Substitutions at the interface between a designed minibinder and a fungal cyanovirin-N domain protein

The surface covered by the binder was a mixed one, made of several β-strands and the loops beside them. Its strands offered exposed aromatic and aliphatic side chains next to a group of basic residues, while its loops included a glycine-rich turn with much of its backbone accessible. A binder for this site therefore had to combine hydrophobic contact, acidic groups and backbone hydrogen bonds. The target was a cyanovirin-N domain-containing protein from leotiomyceta, a large group of fungi, and the sequence used may be one domain of it.

Target sequence: MQFSFLSFAALLAATSVNATVYLGLRTNYDGHKSQVAWTNGTPEPCSGFTTIVDSDSNPCGRDFYVDGNNGPFRFEGCGGNGLTLFRNGQFNSNCKFQSRTINCNGGAKIAQGWACY

The binder was a minibinder of 93 residues, and this design served as the first reference.

Starting binder sequence: GLEKALKALKELVKRNPKSKKARKKYEKLMKEYEKLGPEGFDEDEAAYKAMDIIQDIIEENPLSKEDIKLIKKILSFFKLPGPYFFYSDLLNQ

Predicted structure:
């Protein structure tokens, strides 16, 4: 079991290392803002997002779980002109700013900002 | 407002011609702005699209003092806290 599992895990790690985690600002129809996360595995970001902070406050340094992934995740590096993503307290990936507007039902919008690969 | 931010962004892009992706993103942003007008263009979306362009320039070029001044000017026109905490080291120079 262990030896086969380790060989199997090493092969899978080479093919699917990281889920892409997105960070965005959600604005509800009434103007309320929240910092939200989702992944490339989220079928519908408008309903599958995780709220990091229920305001437009700084999302860094806050643990969150997203899409049932083993976590927690945490953004770091706010203020340093480069964002990084941590998972289970360890460096996971660097983030790149990639803007995208997601229009949601009921008049809500998500302004995607950072994407961490 | 927004027109001043877009003018400053144009100058920043012009000063950094090596960043071809930033130029293409700026041209796309300006086409959307011209089509929709200032009232039809969401300020939060504009801020994030501007940050996308600024981030390309930061990553691809050594920044001069003038580039930093332009970035500060661009971000000062947006009233979102996001630019301030994502760029606070740059903005506090």
């Amino acid at each position: 079991m262990q030896f086969s599992f380790l060989s199997f895990a090493a092969l899978l790690a080479a093919t699917s290392v990281n889920a892409t985690v997105y960070l965005g600002l959600r604005t509800n129809y009434d103007g309320h803002k929240s910092q939200v996360a989702w992944t490339n595995g989220t079928p519908e970001p408008c309903s599958g997002f995780t709220t990091i902070v229920d305001s437009d406050s700084n999302p860094c340094g806050r643990d969150f779980y997203v899409d049932g992934n083993n976590g927690p995740f945490r953004f770091e590096g706010c203020g340093g002109n480069g964002l990084t993503l941590f998972r289970n307290g360890q460096f996971n990936s660097n983030c790149k700013f990639q803007s995208r507007t997601i229009n949601c039902n009921g008049g809500a919008k998500i302004a995607q900002g950072w994407a961490c690969y | 407002g927004l027109e001043k931010a877009l003018k400053a962004l144009k100058e920043l892009v012009k000063r950094n011609p090596k960043s071809k992706k930033a130029r293409k993103k700026y041209e796309k942003l300006m086409k959307e702005y011209e089509k929709l007008g200032p009232e039809g263009f969401d300020e939060d979306e504009a801020a994030y699209k501007a940050m996308d362009i600024i981030q390309d320039i930061i990553e691809e070029n050594p920044l001069s003092k003038e580039d930093i001044k332009l970035i500060k000017k661009i971000l000062s026109f947006f009233k979102l806290p996001g630019p301030y905490f994502f760029y606070s080291d740059l903005l506090n120079q």

In the starting model, helix 3 of the binder lay across the target strands. Binder Y48 was in contact with target L25, F97, A111, Q112 and G113, and binder D52 with F97 and S99. Binder D42, D44, E45 and E59 formed salt bridges with target lysines. Near the C-terminus, binder F85 and F86 sat against the target loops and, with D89, made backbone hydrogen bonds to G79. All structures and all effects on binding described here were computed by a structure prediction model, and none was measured in the laboratory.

The first mutant combined three substitutions: L to K at position 80, P to W at position 81 and Y to F at position 87. Together they were predicted to be harmful, and the reference was kept. In the reference, L80 touched target L25 and K33, P81 touched D56, and Y87 made only slight contact with G79. The mutant's interface could not be modelled reliably. One possible reason is that K80 brought a positive charge near K33, but the three effects could not be separated.

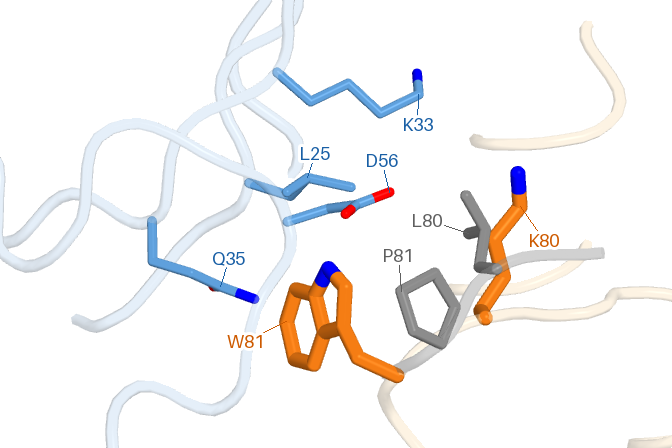
Close-up of P81W and L80K, with the mutant laid onto the pose of the earlier design; the old side chains are gray, the new ones orange, and target residues L25, K33, Q35 and D56 blue. Dashes in these pictures mark polar contacts in a single prediction; only those that persist from model to model count as bonds in the text.

The next mutant carried D to P at position 52, E to L at position 59 and D to E at position 89. The set was predicted to be severely harmful and was not retained. The side chain of D52 had hydrogen-bonded to S99, including its backbone, and had lain against F97; E59 had paired with K96, and D89 had bonded to G79 through its backbone. None of these contacts could be traced with confidence afterwards. Proline is poorly tolerated within helices, which may have contributed, although the blame could not be assigned to one substitution.

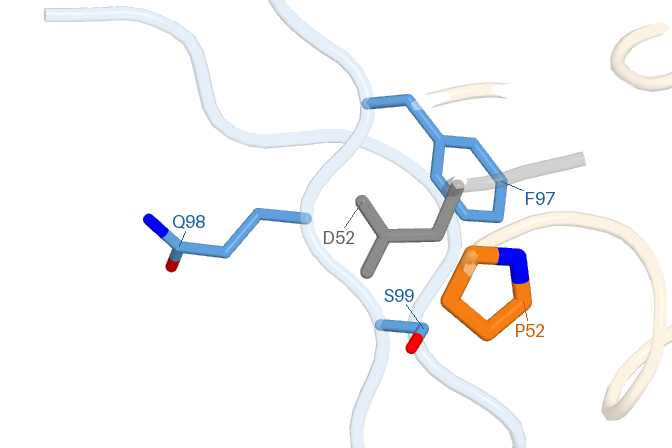
Close-up of D52P beside target residues F97, Q98 and S99.

Three helix 3 and loop contacts were then altered at once, by D to L at position 42, Y to L at position 48 and E to D at position 59. This mutant, too, was predicted to be severely harmful, so the reference stood. D42 had formed a salt bridge with K109, which leucine cannot do, whereas D59 kept the negative charge that had faced K96. Y48 lost its aromatic ring. The model gave no dependable view of the new interface, and the combination left the cause open.

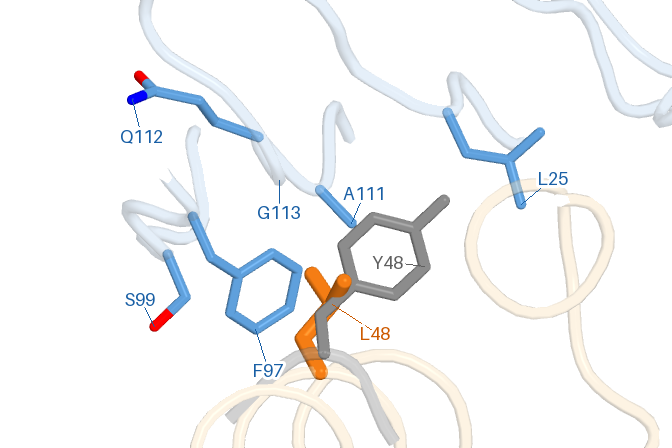
Close-up of Y48L with target residues L25, F97, S99, A111, Q112 and G113.

A single substitution followed, F to P at position 85, in the last helix of the binder. It was predicted to be severely harmful and was dropped. In the reference, F85 rested on the loop residues S57, N58 and P59 and bonded to G79 through its backbone. The mutant's own contacts were too uncertain to describe, but the loss of a large aromatic side chain from this loop surface probably mattered.

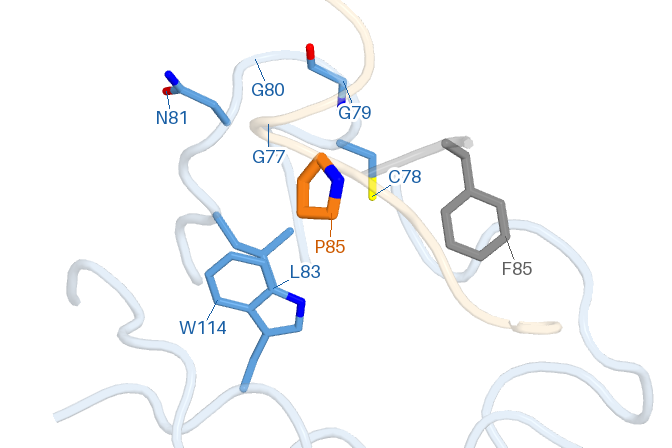
Close-up of F85P, with the mutant laid onto the earlier pose, beside target residues G77, C78, G79, G80, N81, L83 and W114.

At position 58, also in helix 3, I was replaced by M. The substitution was predicted to be harmful, though not among the most damaging, and I58 was retained. Neither side chain had a lasting contact with the target. The changes appeared elsewhere: binder Q55 no longer touched W114, and L80 no longer touched L25. An indirect effect is therefore likely, but the contacts do not show how it arose.

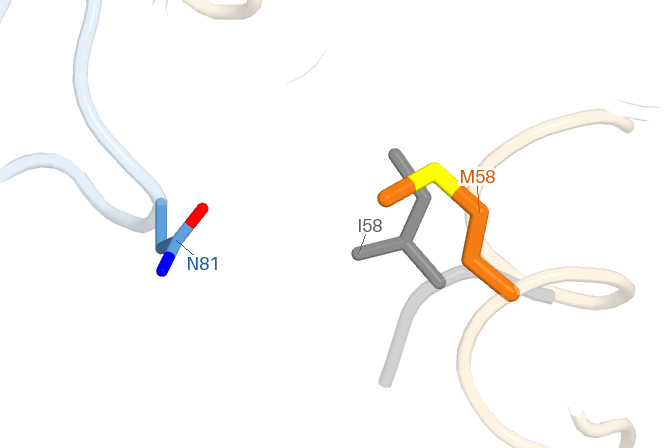
Close-up of I58M, with target residue N81 drawn.

The following mutant joined D to T at position 56, E to A at position 59 and L to Y at position 90. It was predicted to be severely harmful, and none of the three was carried forward. D56 had made no steady contact with the target, and L90 had only brushed G79. E59 was the one clear contact, a salt bridge to K96 that alanine, being uncharged, could not maintain. That loss may have contributed, but the new interface was not resolved and the substitutions were not tested apart.

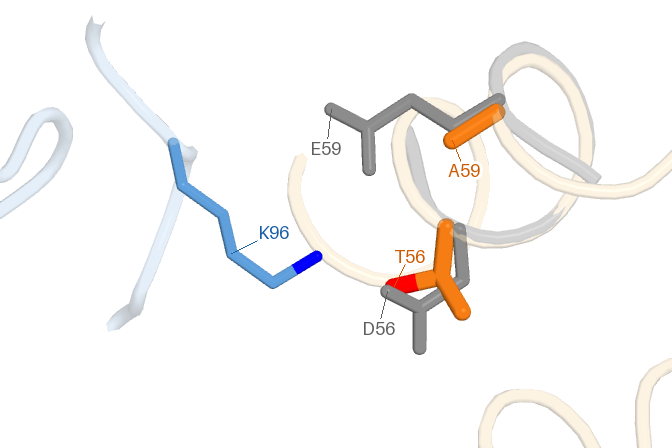
Close-up of E59A and D56T, with the mutant laid onto the earlier pose, beside target residue K96.

Positions 42, 48 and 59 were then changed together again, this time D to A, Y to T and E to P. The mutant was predicted to be harmful, less so than the D42L, Y48L and E59D set, and the reference was unchanged. Two acidic partners of target lysines had been removed, along with the tyrosine ring lying over L25, F97 and the A111 to G113 stretch. No trustworthy contacts were modelled for the replacements. The loss of charge and aromatic surface offers a plausible, but shared, explanation.

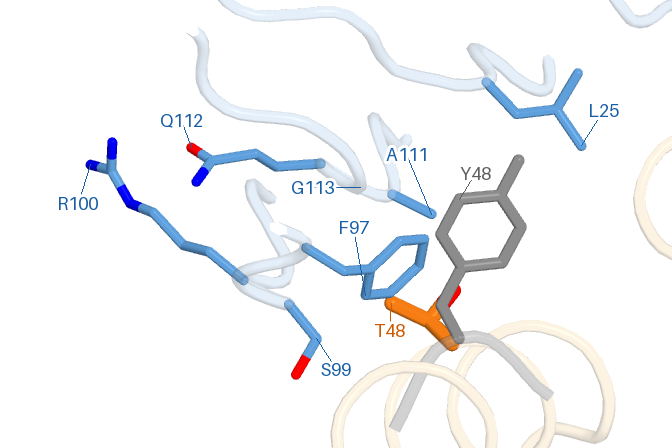
Close-up of Y48T, with the mutant laid onto the earlier pose, beside target residues L25, F97, S99, R100, A111, Q112 and G113.

The substitution Y to L at position 48 was next made alone. By itself it was predicted to be severely harmful, and Y48 remained. Leucine is hydrophobic, yet it lacks the broad aromatic ring and the hydroxyl group of tyrosine. Since no reliable pose was obtained for L48, the inference rests on what was removed: greasiness alone did not appear to replace tyrosine on this strand surface.

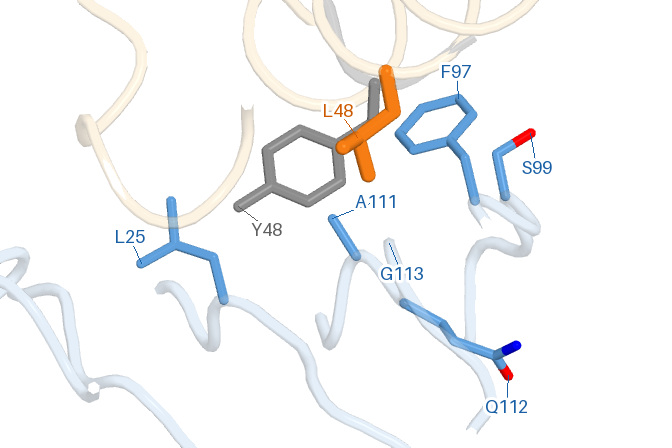
Close-up of Y48L made alone, with target residues L25, F97, S99, A111, Q112 and G113.

At position 52, D was replaced by E. This was predicted to be helpful, and the mutant became the new reference. E52 still touched F97 and S99, gained contact with Q98 and kept its side-chain hydrogen bond to the backbone of S99, although the bond to the S99 side chain was no longer seen. The salt bridge between binder E45 and K109 was also lost. The longer side chain, with the same charge, probably gave the wider reach along the strand.

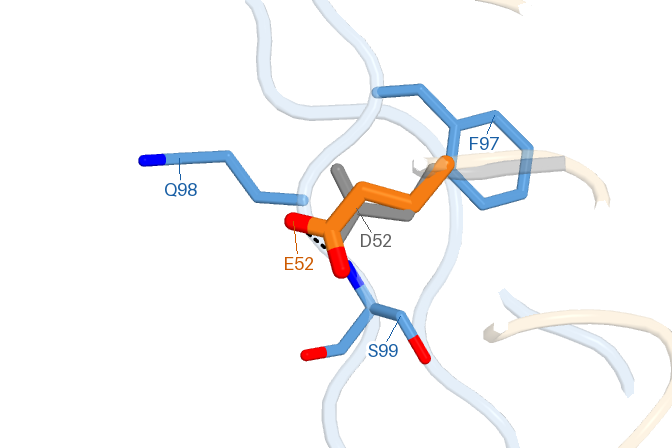
Close-up of D52E beside target residues F97, Q98 and S99.

With E52 in place, a further mutant received L to N at position 80, G to S at position 82 and Y to F at position 87. The set was predicted to be helpful, and all three entered the reference. N80 kept contact with L25 but not K33, S82 came near Q35, and F87 still lightly touched G79. Elsewhere, D42 settled against K109, E45 against R100, and K49 formed a hydrogen bond to S99. In exchange, Y48 lost its contact with F97, and E52 lost those with Q98 and S99. The gains around the basic residues may explain the result, but no single substitution can be credited.

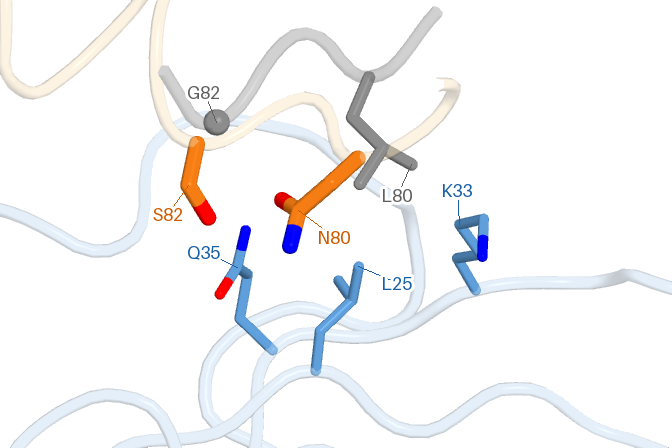
Close-up of L80N and G82S with target residues L25, K33 and Q35.

On this new background, Y to A was tried at position 48. It was predicted to be severely harmful and was rejected. Y48 now lay against A111, Q112 and G113, and alanine is too small to fill the same space. The mutant's interface was not predicted with confidence, but the loss of side-chain bulk is the simplest inference.

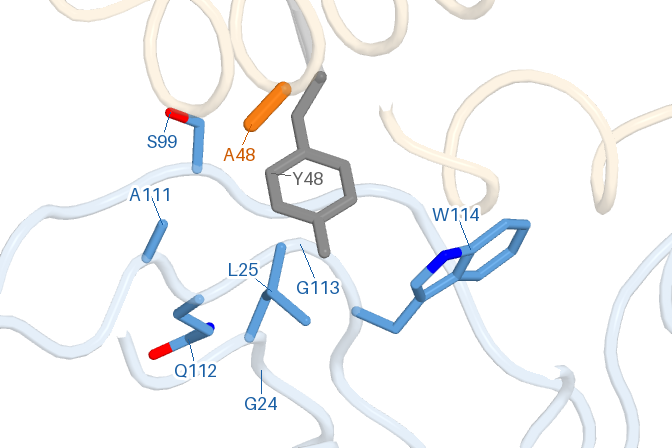
Close-up of Y48A beside target residues G24, L25, S99, A111, Q112, G113 and W114.

The same tyrosine was also replaced by aspartate, Y to D at position 48. Again the substitution was predicted to be severely harmful, leaving Y48 in the reference. Aspartate is small and charged, and so offered neither the ring nor the hydrophobic surface that had covered A111, Q112 and G113. Its contacts could not be placed reliably.

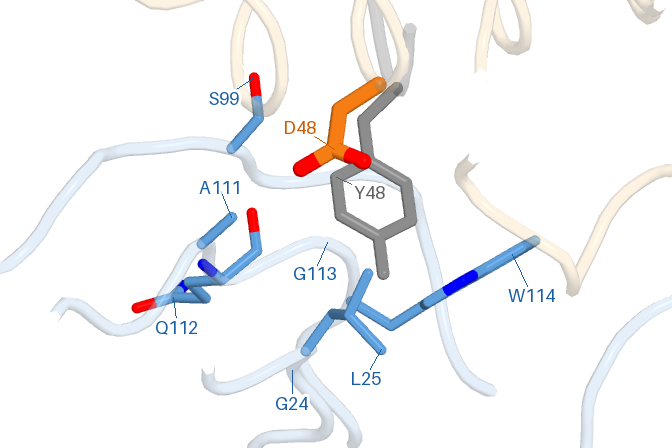
Close-up of Y48D, with the mutant laid onto the earlier pose, beside target residues G24, L25, S99, A111, Q112, G113 and W114.

Three residues without steady target contacts were changed next: Y to F at position 26, P to A at position 83 and Y to S at position 84. Together they were predicted to be helpful, and the reference took up all three. The new side chains did not reach the target either. Nearby, F86 gained a backbone hydrogen bond to C78, while F85 lost its bond to G79 and its contact with D56. This mixed exchange does not clearly explain the improvement, nor does it show which substitution was responsible.

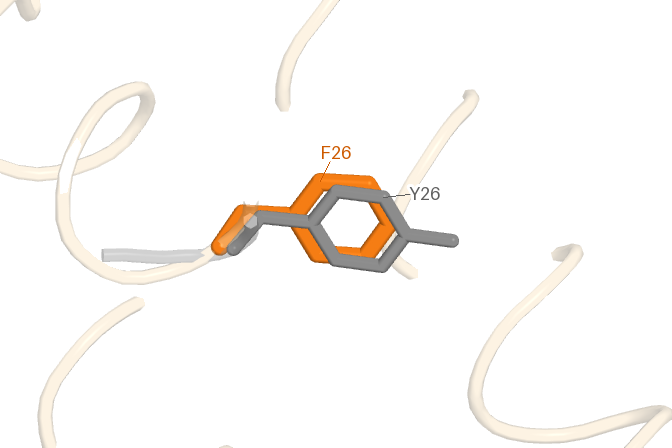
Close-up of Y26F, where no target residue is close enough to be drawn.

The mutant that followed held E to Y at position 52, F to L at position 86 and F to V at position 87. It was predicted to be severely harmful, and the reference was left intact. There, E52 touched F97, F87 grazed the loop at C78 to G80, and F86 lay against C78, F97 and W114 while its backbone bonded to C78 and G80. The replacements had no dependable pose. Two aromatic rings had been lost near the loop, which may have weakened predicted binding, but the three changes remained entangled.

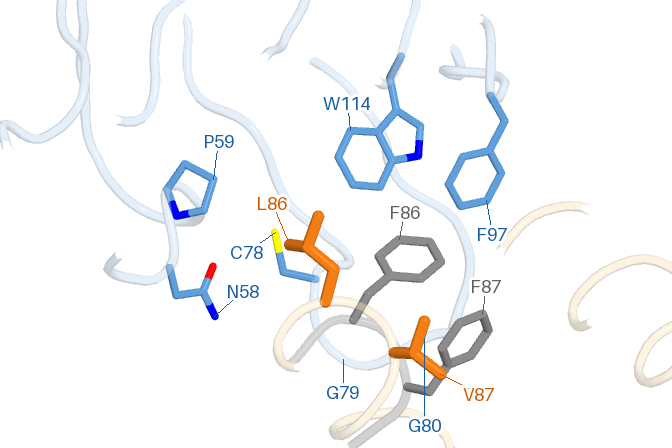
Close-up of F86L and F87V, with the mutant laid onto the earlier pose, beside target residues N58, P59, C78, G79, G80, F97 and W114.

Position 86 was then tested alone, with F to V. The single substitution was predicted to be severely harmful, and F86 was kept. Valine could in principle preserve the backbone bonds, but it is smaller and has no ring to set against C78, F97 and W114. That loss is the likely cause, although the modelled interface was too uncertain to confirm it.

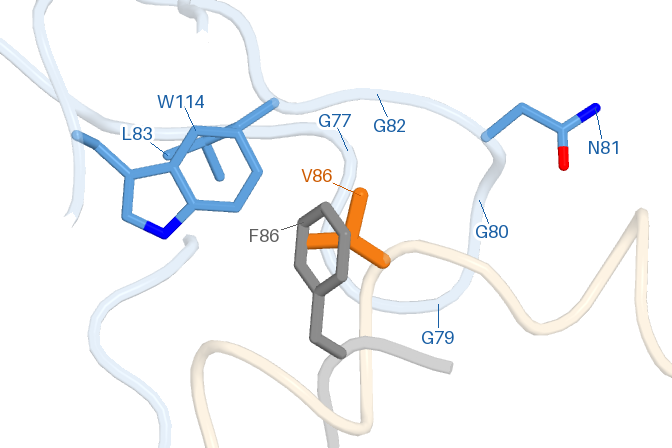
Close-up of F86V with target residues G77, G79, G80, N81, G82, L83 and W114.

Another mutant combined E to K at position 45, Y to L at position 48 and S to E at position 82. It was predicted to be severely harmful, and none of its changes was adopted. E45 had sat against R100 and hydrogen-bonded to T101; lysine would have placed like charge beside that arginine. Y48L had already been predicted harmful alone on an earlier background, so the shares of E45K and S82E, the latter beside W114, could not be determined.

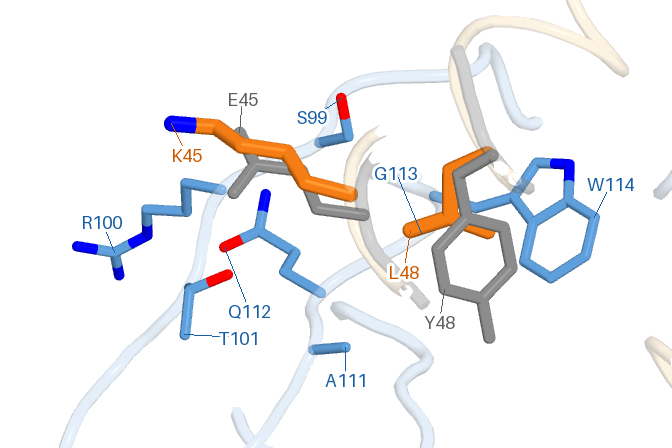
Close-up of Y48L and E45K, with the mutant laid onto the earlier pose, beside target residues S99, R100, T101, A111, Q112, G113 and W114.

Position 45 was also changed by itself, from E to S. This was predicted to be severely harmful, and E45 stayed. S45 still hydrogen-bonded to T101, but its contact with R100 was gone. Y48 and M51 also lost contact with W114, and P81 with L25. The shorter, uncharged side chain was probably a poor partner for R100.

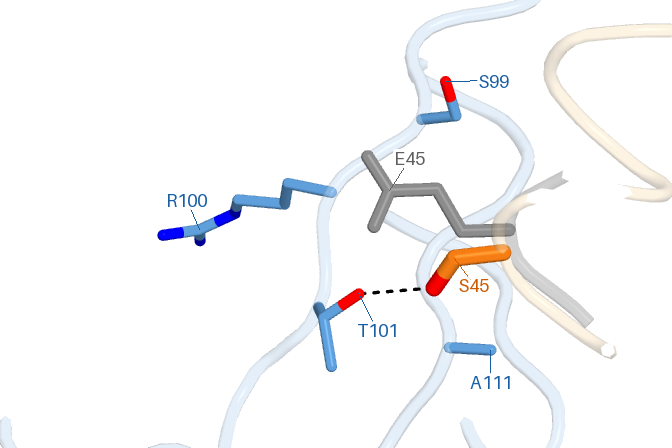
Close-up of E45S beside target residues S99, R100, T101 and A111.

The best design was therefore the reference carrying D52E, L80N, G82S, Y87F, Y26F, P83A and Y84S, and it was predicted to be a large improvement on the starting binder.

Final binder sequence: GLEKALKALKELVKRNPKSKKARKKFEKLMKEYEKLGPEGFDEDEAAYKAMEIIQDIIEENPLSKEDIKLIKKILSFFKNPSASFFFSDLLNQ

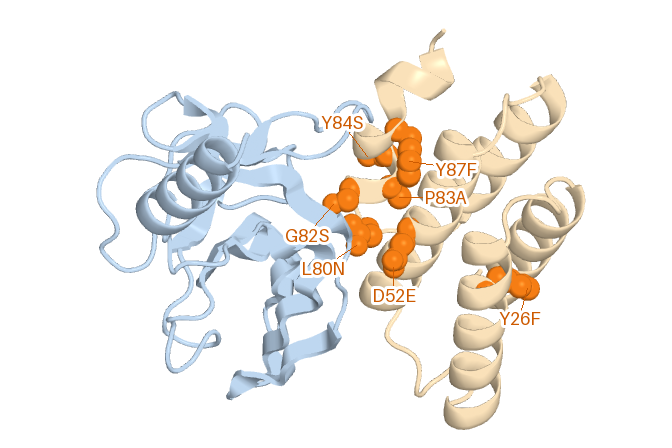
The whole final complex, with the target in pale blue, the binder in pale orange, and the side chains that differ from the start shown as orange spheres.

Taken together, the predictions favor a binder that sets aromatic side chains on the target's hydrophobic patches and acidic ones near its basic residues. Position 48 called for tyrosine over A111, Q112, G113 and W114: leucine, alanine and aspartate were each predicted harmful alone, and threonine was harmful in company. Position 86 favored phenylalanine against C78, F97 and W114, since valine failed alone and leucine failed within a set. Phenylalanine was also favored at position 85, by the loop at N58 and P59, but only proline was tried there.

Acidic side chains suited the strands. Glutamate at position 45 was favored near R100 and T101, and serine's hydrogen bond to T101 was not enough to replace it. At position 52, glutamate was favored over aspartate beside F97, while proline and tyrosine appeared only in harmful sets. Aspartate at positions 42 and 44 faced K109 and K33 in the final model; D42 was never changed alone and D44 never at all, so their importance is inferred from charge. The case for E59 is weaker still, because it was changed only in company and its bond to K96 was absent from the final interface.

The helpful changes at positions 80, 82 and 87 came as one group, and those at 26, 83 and 84 as another, so they are best kept as sets until tested singly. Substitutions to avoid, as far as the predictions go, are those that strip the ring from positions 48 or 86, put proline at position 85, or remove the acid at position 45. Positive charge beside K33 or R100 also looks unwise, though it was tried only in combinations. Finally, I58M is a reminder that a residue without direct target contact can still matter to the predicted interface.